Designing an antibody Fv against cytochrome c oxidase subunit 6B-like protein new16

The target is cytochrome c oxidase subunit 6B-like protein new16, from Microascales: MGLFGSSKEETRREAVRSGSAVPTRSERLLCWAARDAYFACLDANNIVNAHAEAAAAAAKCPAESKEFERDCARQWVKYFKDWRVADDARRKRIEKLEKEGAEPINLAVRPVN

The starting Fv has a heavy chain (HC) and a light chain (LC), each numbered sequentially: VH: EVQLQESGAELMKPGASVKISCKATGYSIGIQSMEWIKQRPGHSLEWIGEINEGLGLTYYNEKVKGKVTFTADASSNTAYMQLSSLTSEDSAVYYCAREYFGDSYWGQGTTLTVSS VL: DIELTQSPATLSVTPGDSVSLSCRASQSVGNKLHWYQQKSHESPRLLIKYASTLMSGIPSRFSGSGSGTDFTLSINSVETEDFGVYFCQQDKSDPLTFGGGTKLDIK

Predicted structure:
């Protein structure tokens, strides 16, 4: 890779991170792998909300956070962290209803395991 | 355990539209893509495209632009593929699939028959 | 589009024979080449990912080799459950493409 090629690669990475370019399949797969590694690290440290517990997340999962932010678009990083909080809340609501002997409330979705 | 359950077989007339569903269990379509694949009888597999509903992303094979529309409903964890202006060339088995680093899960297939 | 050409189109063999199935790409896909088996009236089943990595639960008589443009799926001592159609698939670039398939038939 010549000098010209290195400059193109750095421009491409920033275009994907900023959201000005749509990532390729390879780039999306790297992003999703980094997301899953970060979430696994958060799980191991009992962190659900990476925004509210930002200091703990940064202390416990620094390498995983770095790779996640490097390989994903910035707005995707935010979306996935937000999704994690929503998903946890949904799961906890379902668990509470099941412990109380109630059938899950008939919204459009039955719980997925 | 990831499972993908597709809607049942369809018999349609030319010119109609059809919507095929794929309900996922074991993962969320809000953070993972769903692939769609077509197989005509006696032919190989053709990639139709990919949807990631939570990210608002769809990727269509150029060969199917204008024919196919992907949608999804995150609350039911279900992806949809609509085919319009049906012709006999659309008669095929349609698969939804989720592939992720060494895992590959496929729906059971939806047979679409388009006849006069 | 990356075209995948499989050969032969059909192999007729007796159980116990060893076979090799070829897949050639129109341009390099690196190791982003995967092998599927499809039996009649079933969904495809992933056998080998990334050219040579055997999936869990797949018998060790299956193996894959190659990189770039030339790839081989080998079955050492074919068994009766192995009959069906085998497809290669690349995910190096969109659109994802599949080979035309090799049908493995009983002689």
């Amino acid at each position: 890779m010549g000098l010209f090629g290195s400059s193109k690669e750095e421009t491409r990475r920033e275009a994907v991170r900023s959201g000005s370019a749509v990532p390729t399949r390879s780039e999306r797969l790297l992003c999703w792998a980094a997301r899953d590694a970060y979430f696994a690290c958060l799980d191991a440290n009992n962190i659900v909300n990476a925004h509210a517990e930002a200091a703990a997340a940064a202390a416990k999962c620094p390498a995983e956070s770095k790779e996640f932010e490097r390989d994903c678009a910035r707005q995707w990083v935010k979306y996935f962290k937000d999704w994690r909080v929503a998903d946890d809340a949904r799961r906890k609501r379902i668990e509470k209803l099941e412990k109380e002997g109630a059938e899950p409330i008939n919204l459009a979705v039955r719980p997925v395991n | 355990e990831v499972q993908l359950q597709e809607s049942g077989a369809e018999l349609m007339k030319p010119g109609a539209s059809v919507k095929i569903s794929c309900k996922a269990t074991g993962y969320s379509i809000g953070i993972q893509s769903m692939e769609w694949i077509k197989q005509r009888p006696g032919h190989s597999l053709e990639w139709i495209g990919e949807i990631n509903e939570g990210l608002g992303l769809t990727y269509y094979n150029e060969k199917v632009k204008g024919k196919v529309t992907f949608t999804a409903d995150a609350s039911s964890n279900t992806a949809y593929m609509q085919l319009s202006s049906l012709t006999s060339e659309d008669s095929a088995v349609y698969y939804c699939a989720r592939e992720y680093f060494g895992d590959s899960y496929w729906g059971q297939g939806t047979t679409l028959t388009v006849s006069s | 589009d990356i075209e995948l050409t499989q050969s032969p189109a059909t192999l007729s063999v007796t159980p116990g024979d060893s076979v090799s199935l070829s897949c050639r790409a129109s341009q390099s896909v690196g190791n982003k080449l995967h092998w599927y088996q499809q039996k009649s009236h079933e969904s495809p089943r992933l056998l080998i990912k990334y050219a040579s990595t055997l999936m869990s639960g797949i018998p060790s008589r299956f193996s894959g080799s190659g990189s770039g443009t030339d790839f081989t799926l080998s079955i050492n001592s074919v068994e009766t459950e192995d009959f069906g159609v085998y497809f290669c698939q690349q995910d190096k670039s969109d659109p994802l493409t599949f080979g035309g398939g090799t049908k493995l038939d009983i002689k």

All structures and binding effects described here are predicted by computation rather than measured at the bench.

The first step changes G to V at HC position 54, in CDR-H2, and F to M at HC position 101, in CDR-H3. The result is a large predicted loss. The glycine grazes target Y79 and the phenylalanine rests against target L29 and A33, whereas neither replacement holds a contact. The binder shifts, and HC G30 and Y100 lose hydrogen bonds. Either change could be responsible, and the starting Fv remains the working design.

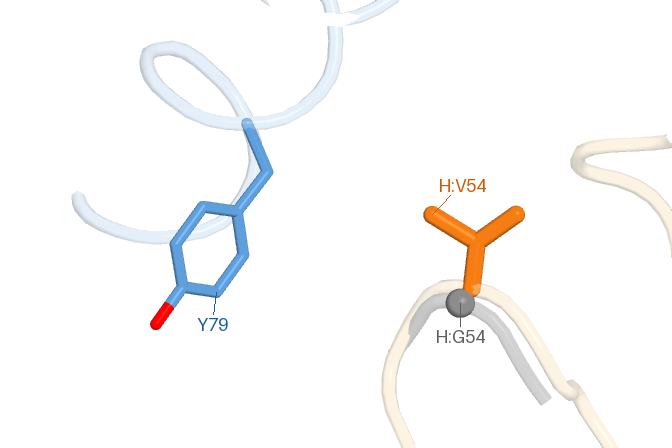
G to V at HC position 54 near target Y79, with the old side chain gray, the new one orange and target residues blue. Here and below, any dashes link polar atoms that lie close in one sampled model; the discussion ignores those that don't recur across predictions.

Changing I to V at HC position 31, in CDR-H1, is inferior by the score. Valine keeps the backbone hydrogen bond to target R35 and the packing against F80 and W83, but no longer packs against R35. The pose shifts and CDR-H3 loses contacts, suggesting that isoleucine's extra carbon helps seat the binder.

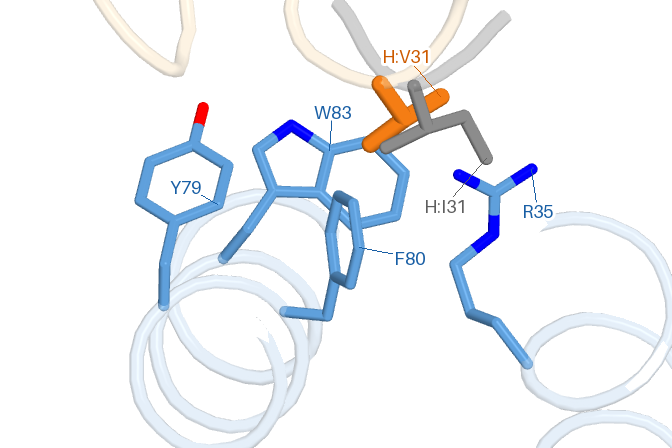
I to V at HC position 31, with target R35, Y79, F80 and W83.

Next, G to N at HC position 54 is paired with L to H at LC position 96, in CDR-L3, for a large predicted loss. The original residues brush target Y79 and lie against target R25, respectively. The variant cannot be placed reliably on the target, so its contacts offer no explanation.

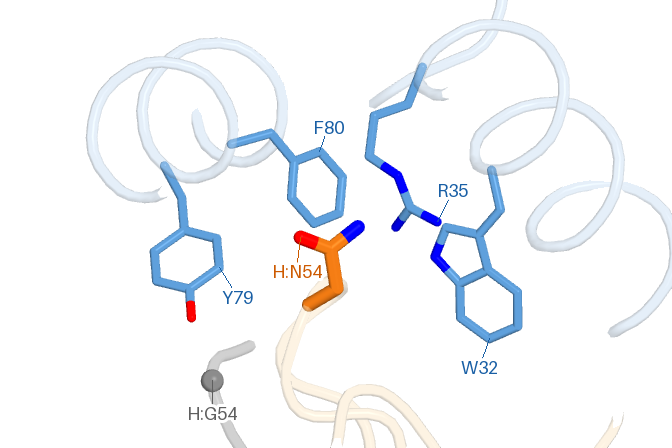
G to N at HC position 54, overlaid on the earlier pose, with target W32, R35, Y79 and F80.

A change of L to M at HC position 55, in CDR-H2, leaves the score about level. Leucine sits against target W76, Y79 and F80. Methionine trades Y79 for W32 and adds a backbone hydrogen bond to W76. This aromatic patch appears to accept either hydrophobic side chain, and the working design keeps leucine.

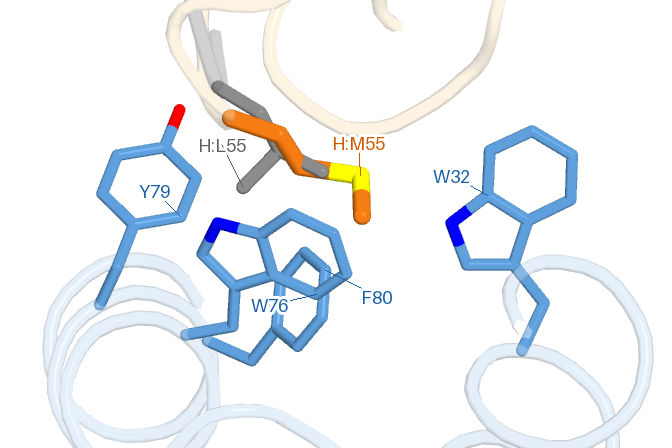
L to M at HC position 55, with target W32, W76, Y79 and F80.

In the same loop, L to A at HC position 57 is far inferior by the score. Leucine reaches target W76, while alanine makes no lasting contact, and the salt bridge from LC D94 to target R25 also disappears. Covering the tryptophan with a sizeable nonpolar group probably steadies the wider interface.

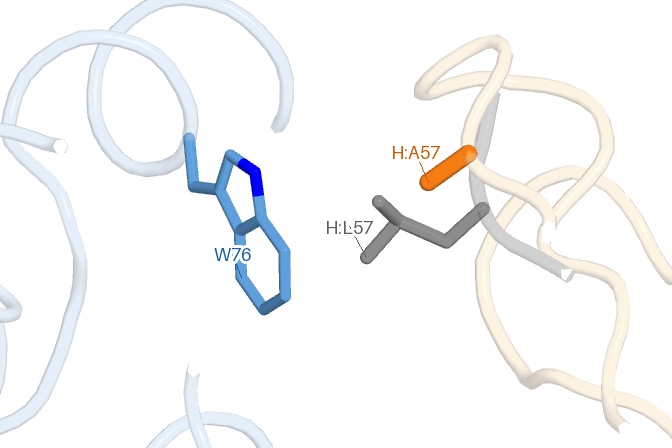
L to A at HC position 57, beside target W76.

The next step makes two CDR-H2 changes, N to R at HC position 52 and G to K at HC position 54, and brings a large predicted loss. The original residues only skim target W32 and Y79, and the variant has no dependable pose. Two long, positive side chains may be hard to fit into a site rich in arginine, though their effects cannot be separated.

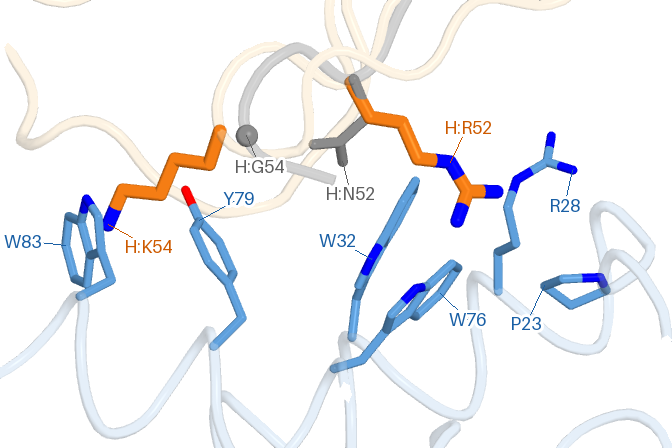
N to R at HC position 52 and G to K at HC position 54, overlaid on the earlier pose, with target residues including R28, W32 and Y79.

Combining E to K at HC position 50, also in CDR-H2, with L to F at HC position 55 is far inferior by the score. In the working design, the glutamate forms salt bridges with target R25 and R28, and the leucine meets the aromatic patch. No reliable pose emerges for the variant. Repulsion between lysine and the arginines is a plausible cause, but the bulkier phenylalanine may contribute.

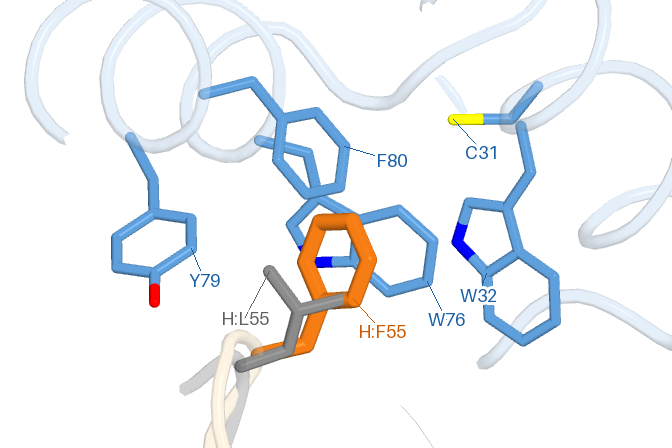
L to F at HC position 55, overlaid on the earlier pose, with target C31, W32, W76, Y79 and F80.

Changing N to F at HC position 52 yields a predicted gain. Where asparagine hardly reaches target W32, phenylalanine packs against both W32 and F80. The pose adjusts, and HC F101 takes over from HC Y100 against W32. The new ring probably helps by burying more of the target's aromatic surface. This variant becomes the working design.

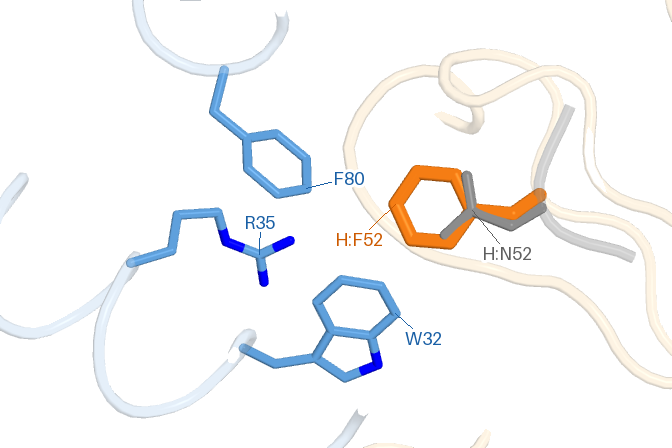
N to F at HC position 52, with target W32, R35 and F80.

In CDR-L3, D to S at LC position 94 and L to F at LC position 96 together give a predicted loss. The aspartate now bridges to target R25 and R28, and serine holds neither, while phenylalanine lies against R25 as leucine does. In the shifted pose, LC D91 gains a salt bridge to R25 but HC E50 loses one. Reduced charge pairing is a likely cause, although neither change is tested alone.

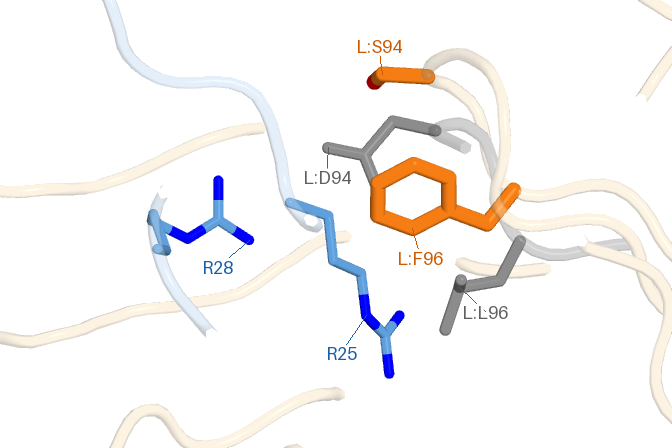
D to S at LC position 94 and L to F at LC position 96, with target R25 and R28.

A variant with F to N at HC position 52 and F to L at HC position 101 is inferior by the score. Asparagine retains target W32 but gives up F80, and leucine keeps only A33 out of target L29, W32 and A33. New hydrogen bonds from HC Y100 to the target backbone apparently do not compensate. The result fits the earlier benefit of HC F52, leaving the leucine's share uncertain.

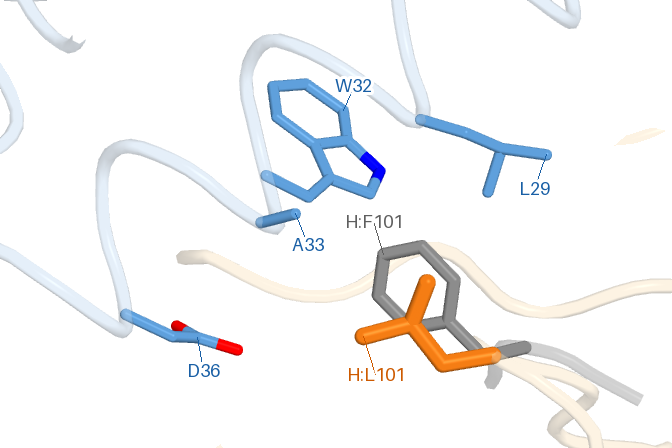
F to L at HC position 101, with target L29, W32, A33 and D36.

Changing Y to L at HC position 59, in CDR-H2, produces a predicted loss. Tyrosine leans on R28 in a target helix, whereas leucine meets V22 in a target loop, with the binder in a different pose. The flat ring against the arginine may help set the binder's orientation.

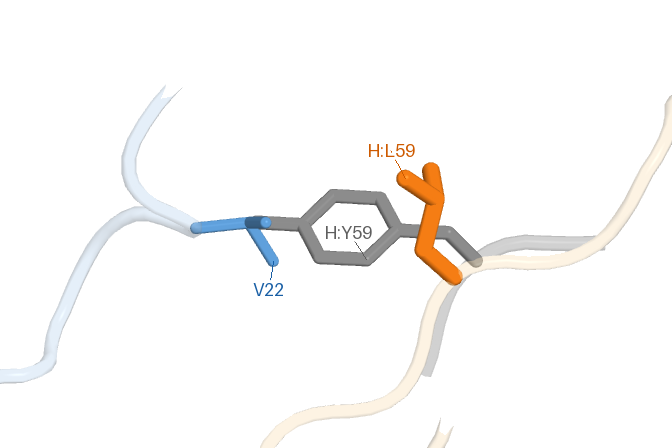
Y to L at HC position 59 near target V22, with the earlier binder overlaid on the new pose.

Two CDR-H1 changes, Q to Y at HC position 32 and S to F at HC position 33, are together superior by the score. Tyrosine only grazes target R35, to which glutamine makes a hydrogen bond. Phenylalanine, however, packs against target R28 and W32, where serine has no stable contact. HC S28 and Y100 gain hydrogen bonds, while HC E35 loses its salt bridge and HC L55 some packing. The contacts point to HC F33 as the source of the gain without proving it, and both changes join the working design.

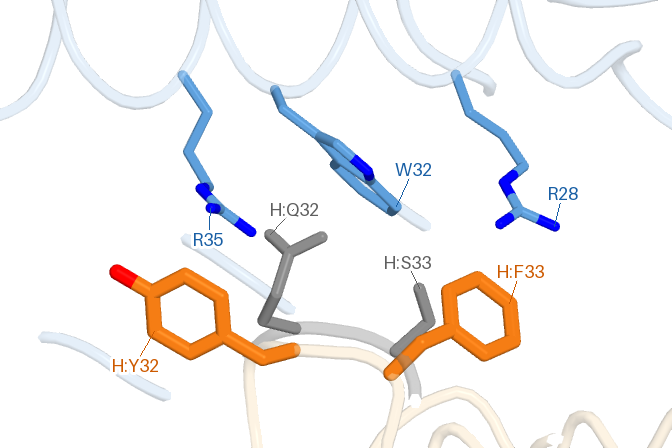
Q to Y at HC position 32 and S to F at HC position 33, with target R28, W32 and R35.

The next step combines Y to H at HC position 100, in CDR-H3, with K to M at LC position 32, in CDR-L1, and gives a predicted loss. Tyrosine packs against target W32 and hydrogen bonds to R35 and D36, none of which histidine maintains here. Lysine lightly touches target S26 and L29, and methionine only S26. The missing CDR-H3 contacts may matter, but the pose also shifts, and either change could drive that.

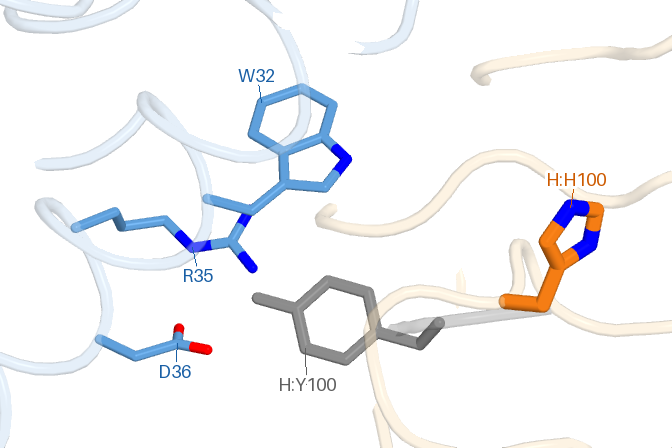
Y to H at HC position 100, with target W32, R35 and D36.

With I to Q at HC position 31, the design is inferior by the score. Glutamine adds hydrogen bonds to target W32 and R35 and still meets W83, but loses isoleucine's contact with F80. As with valine, the pose shifts and contacts elsewhere are lost. Extra polar bonds seem a poor substitute for isoleucine's nonpolar fit.

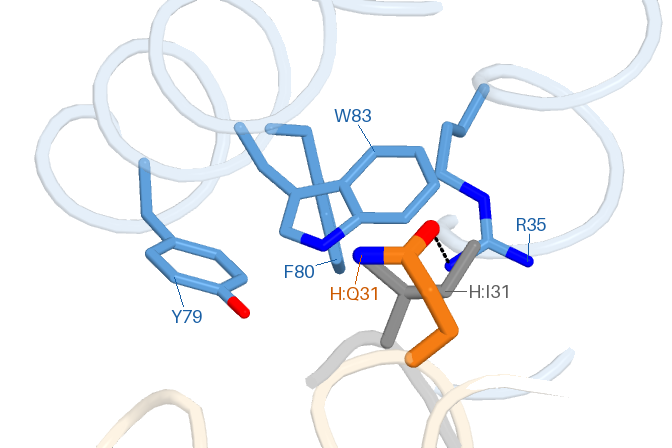
I to Q at HC position 31, with target R35, Y79, F80 and W83.

Pairing Y to H at HC position 100 with F to L at HC position 101 makes no appreciable predicted difference. This time histidine keeps target W32 and the hydrogen bond to D36, losing only the bond to R35. Leucine covers target L29, W32 and A33 as phenylalanine does. These smaller residues thus appear tolerable when the main contacts survive, and the working design stays unchanged.

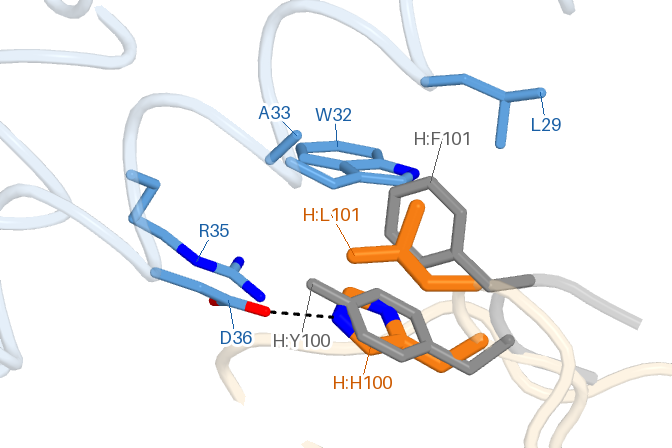
Y to H at HC position 100 and F to L at HC position 101, with target L29, W32, A33, R35 and D36.

The best design carries three HC changes: Q to Y at position 32, S to F at position 33 and N to F at position 52. It is far superior to the start by the score, and its interface is modelled with confidence.

Its sequence is: VH: EVQLQESGAELMKPGASVKISCKATGYSIGIYFMEWIKQRPGHSLEWIGEIFEGLGLTYYNEKVKGKVTFTADASSNTAYMQLSSLTSEDSAVYYCAREYFGDSYWGQGTTLTVSS VL: DIELTQSPATLSVTPGDSVSLSCRASQSVGNKLHWYQQKSHESPRLLIKYASTLMSGIPSRFSGSGSGTDFTLSINSVETEDFGVYFCQQDKSDPLTFGGGTKLDIK

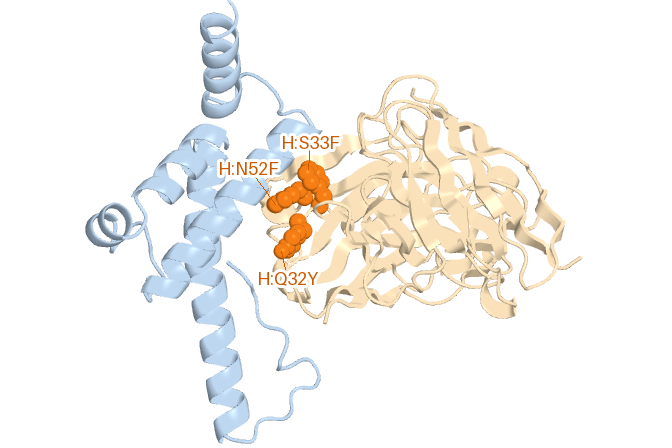
The final complex, with the target pale blue, the binder pale orange and the side chains that differ from the start as orange spheres.

The predictions favor a binder that covers this largely helical site with nonpolar side chains and pairs its arginines with acids. Phenylalanine suits HC position 52, against target W32 and F80, and, introduced alongside HC Y32, suits HC position 33, against target R28 and W32. HC I31 covers target F80 and W83, and HC L57 covers W76. HC position 55 accepts leucine or methionine, while HC position 59 prefers tyrosine to leucine. HC E50 and LC D94 supply negative charge near target R25 and R28, with LC L96 packed against R25. HC positions 100 and 101 do well with a hydrogen-bonding ring for target D36 and a hydrophobic group for L29, W32 and A33.

The same predictions argue against shortening HC I31 or L57, or making HC I31 polar. On the less direct evidence of paired changes, they also disfavor removing the acids, adding positive charge to CDR-H2 and replacing HC G54.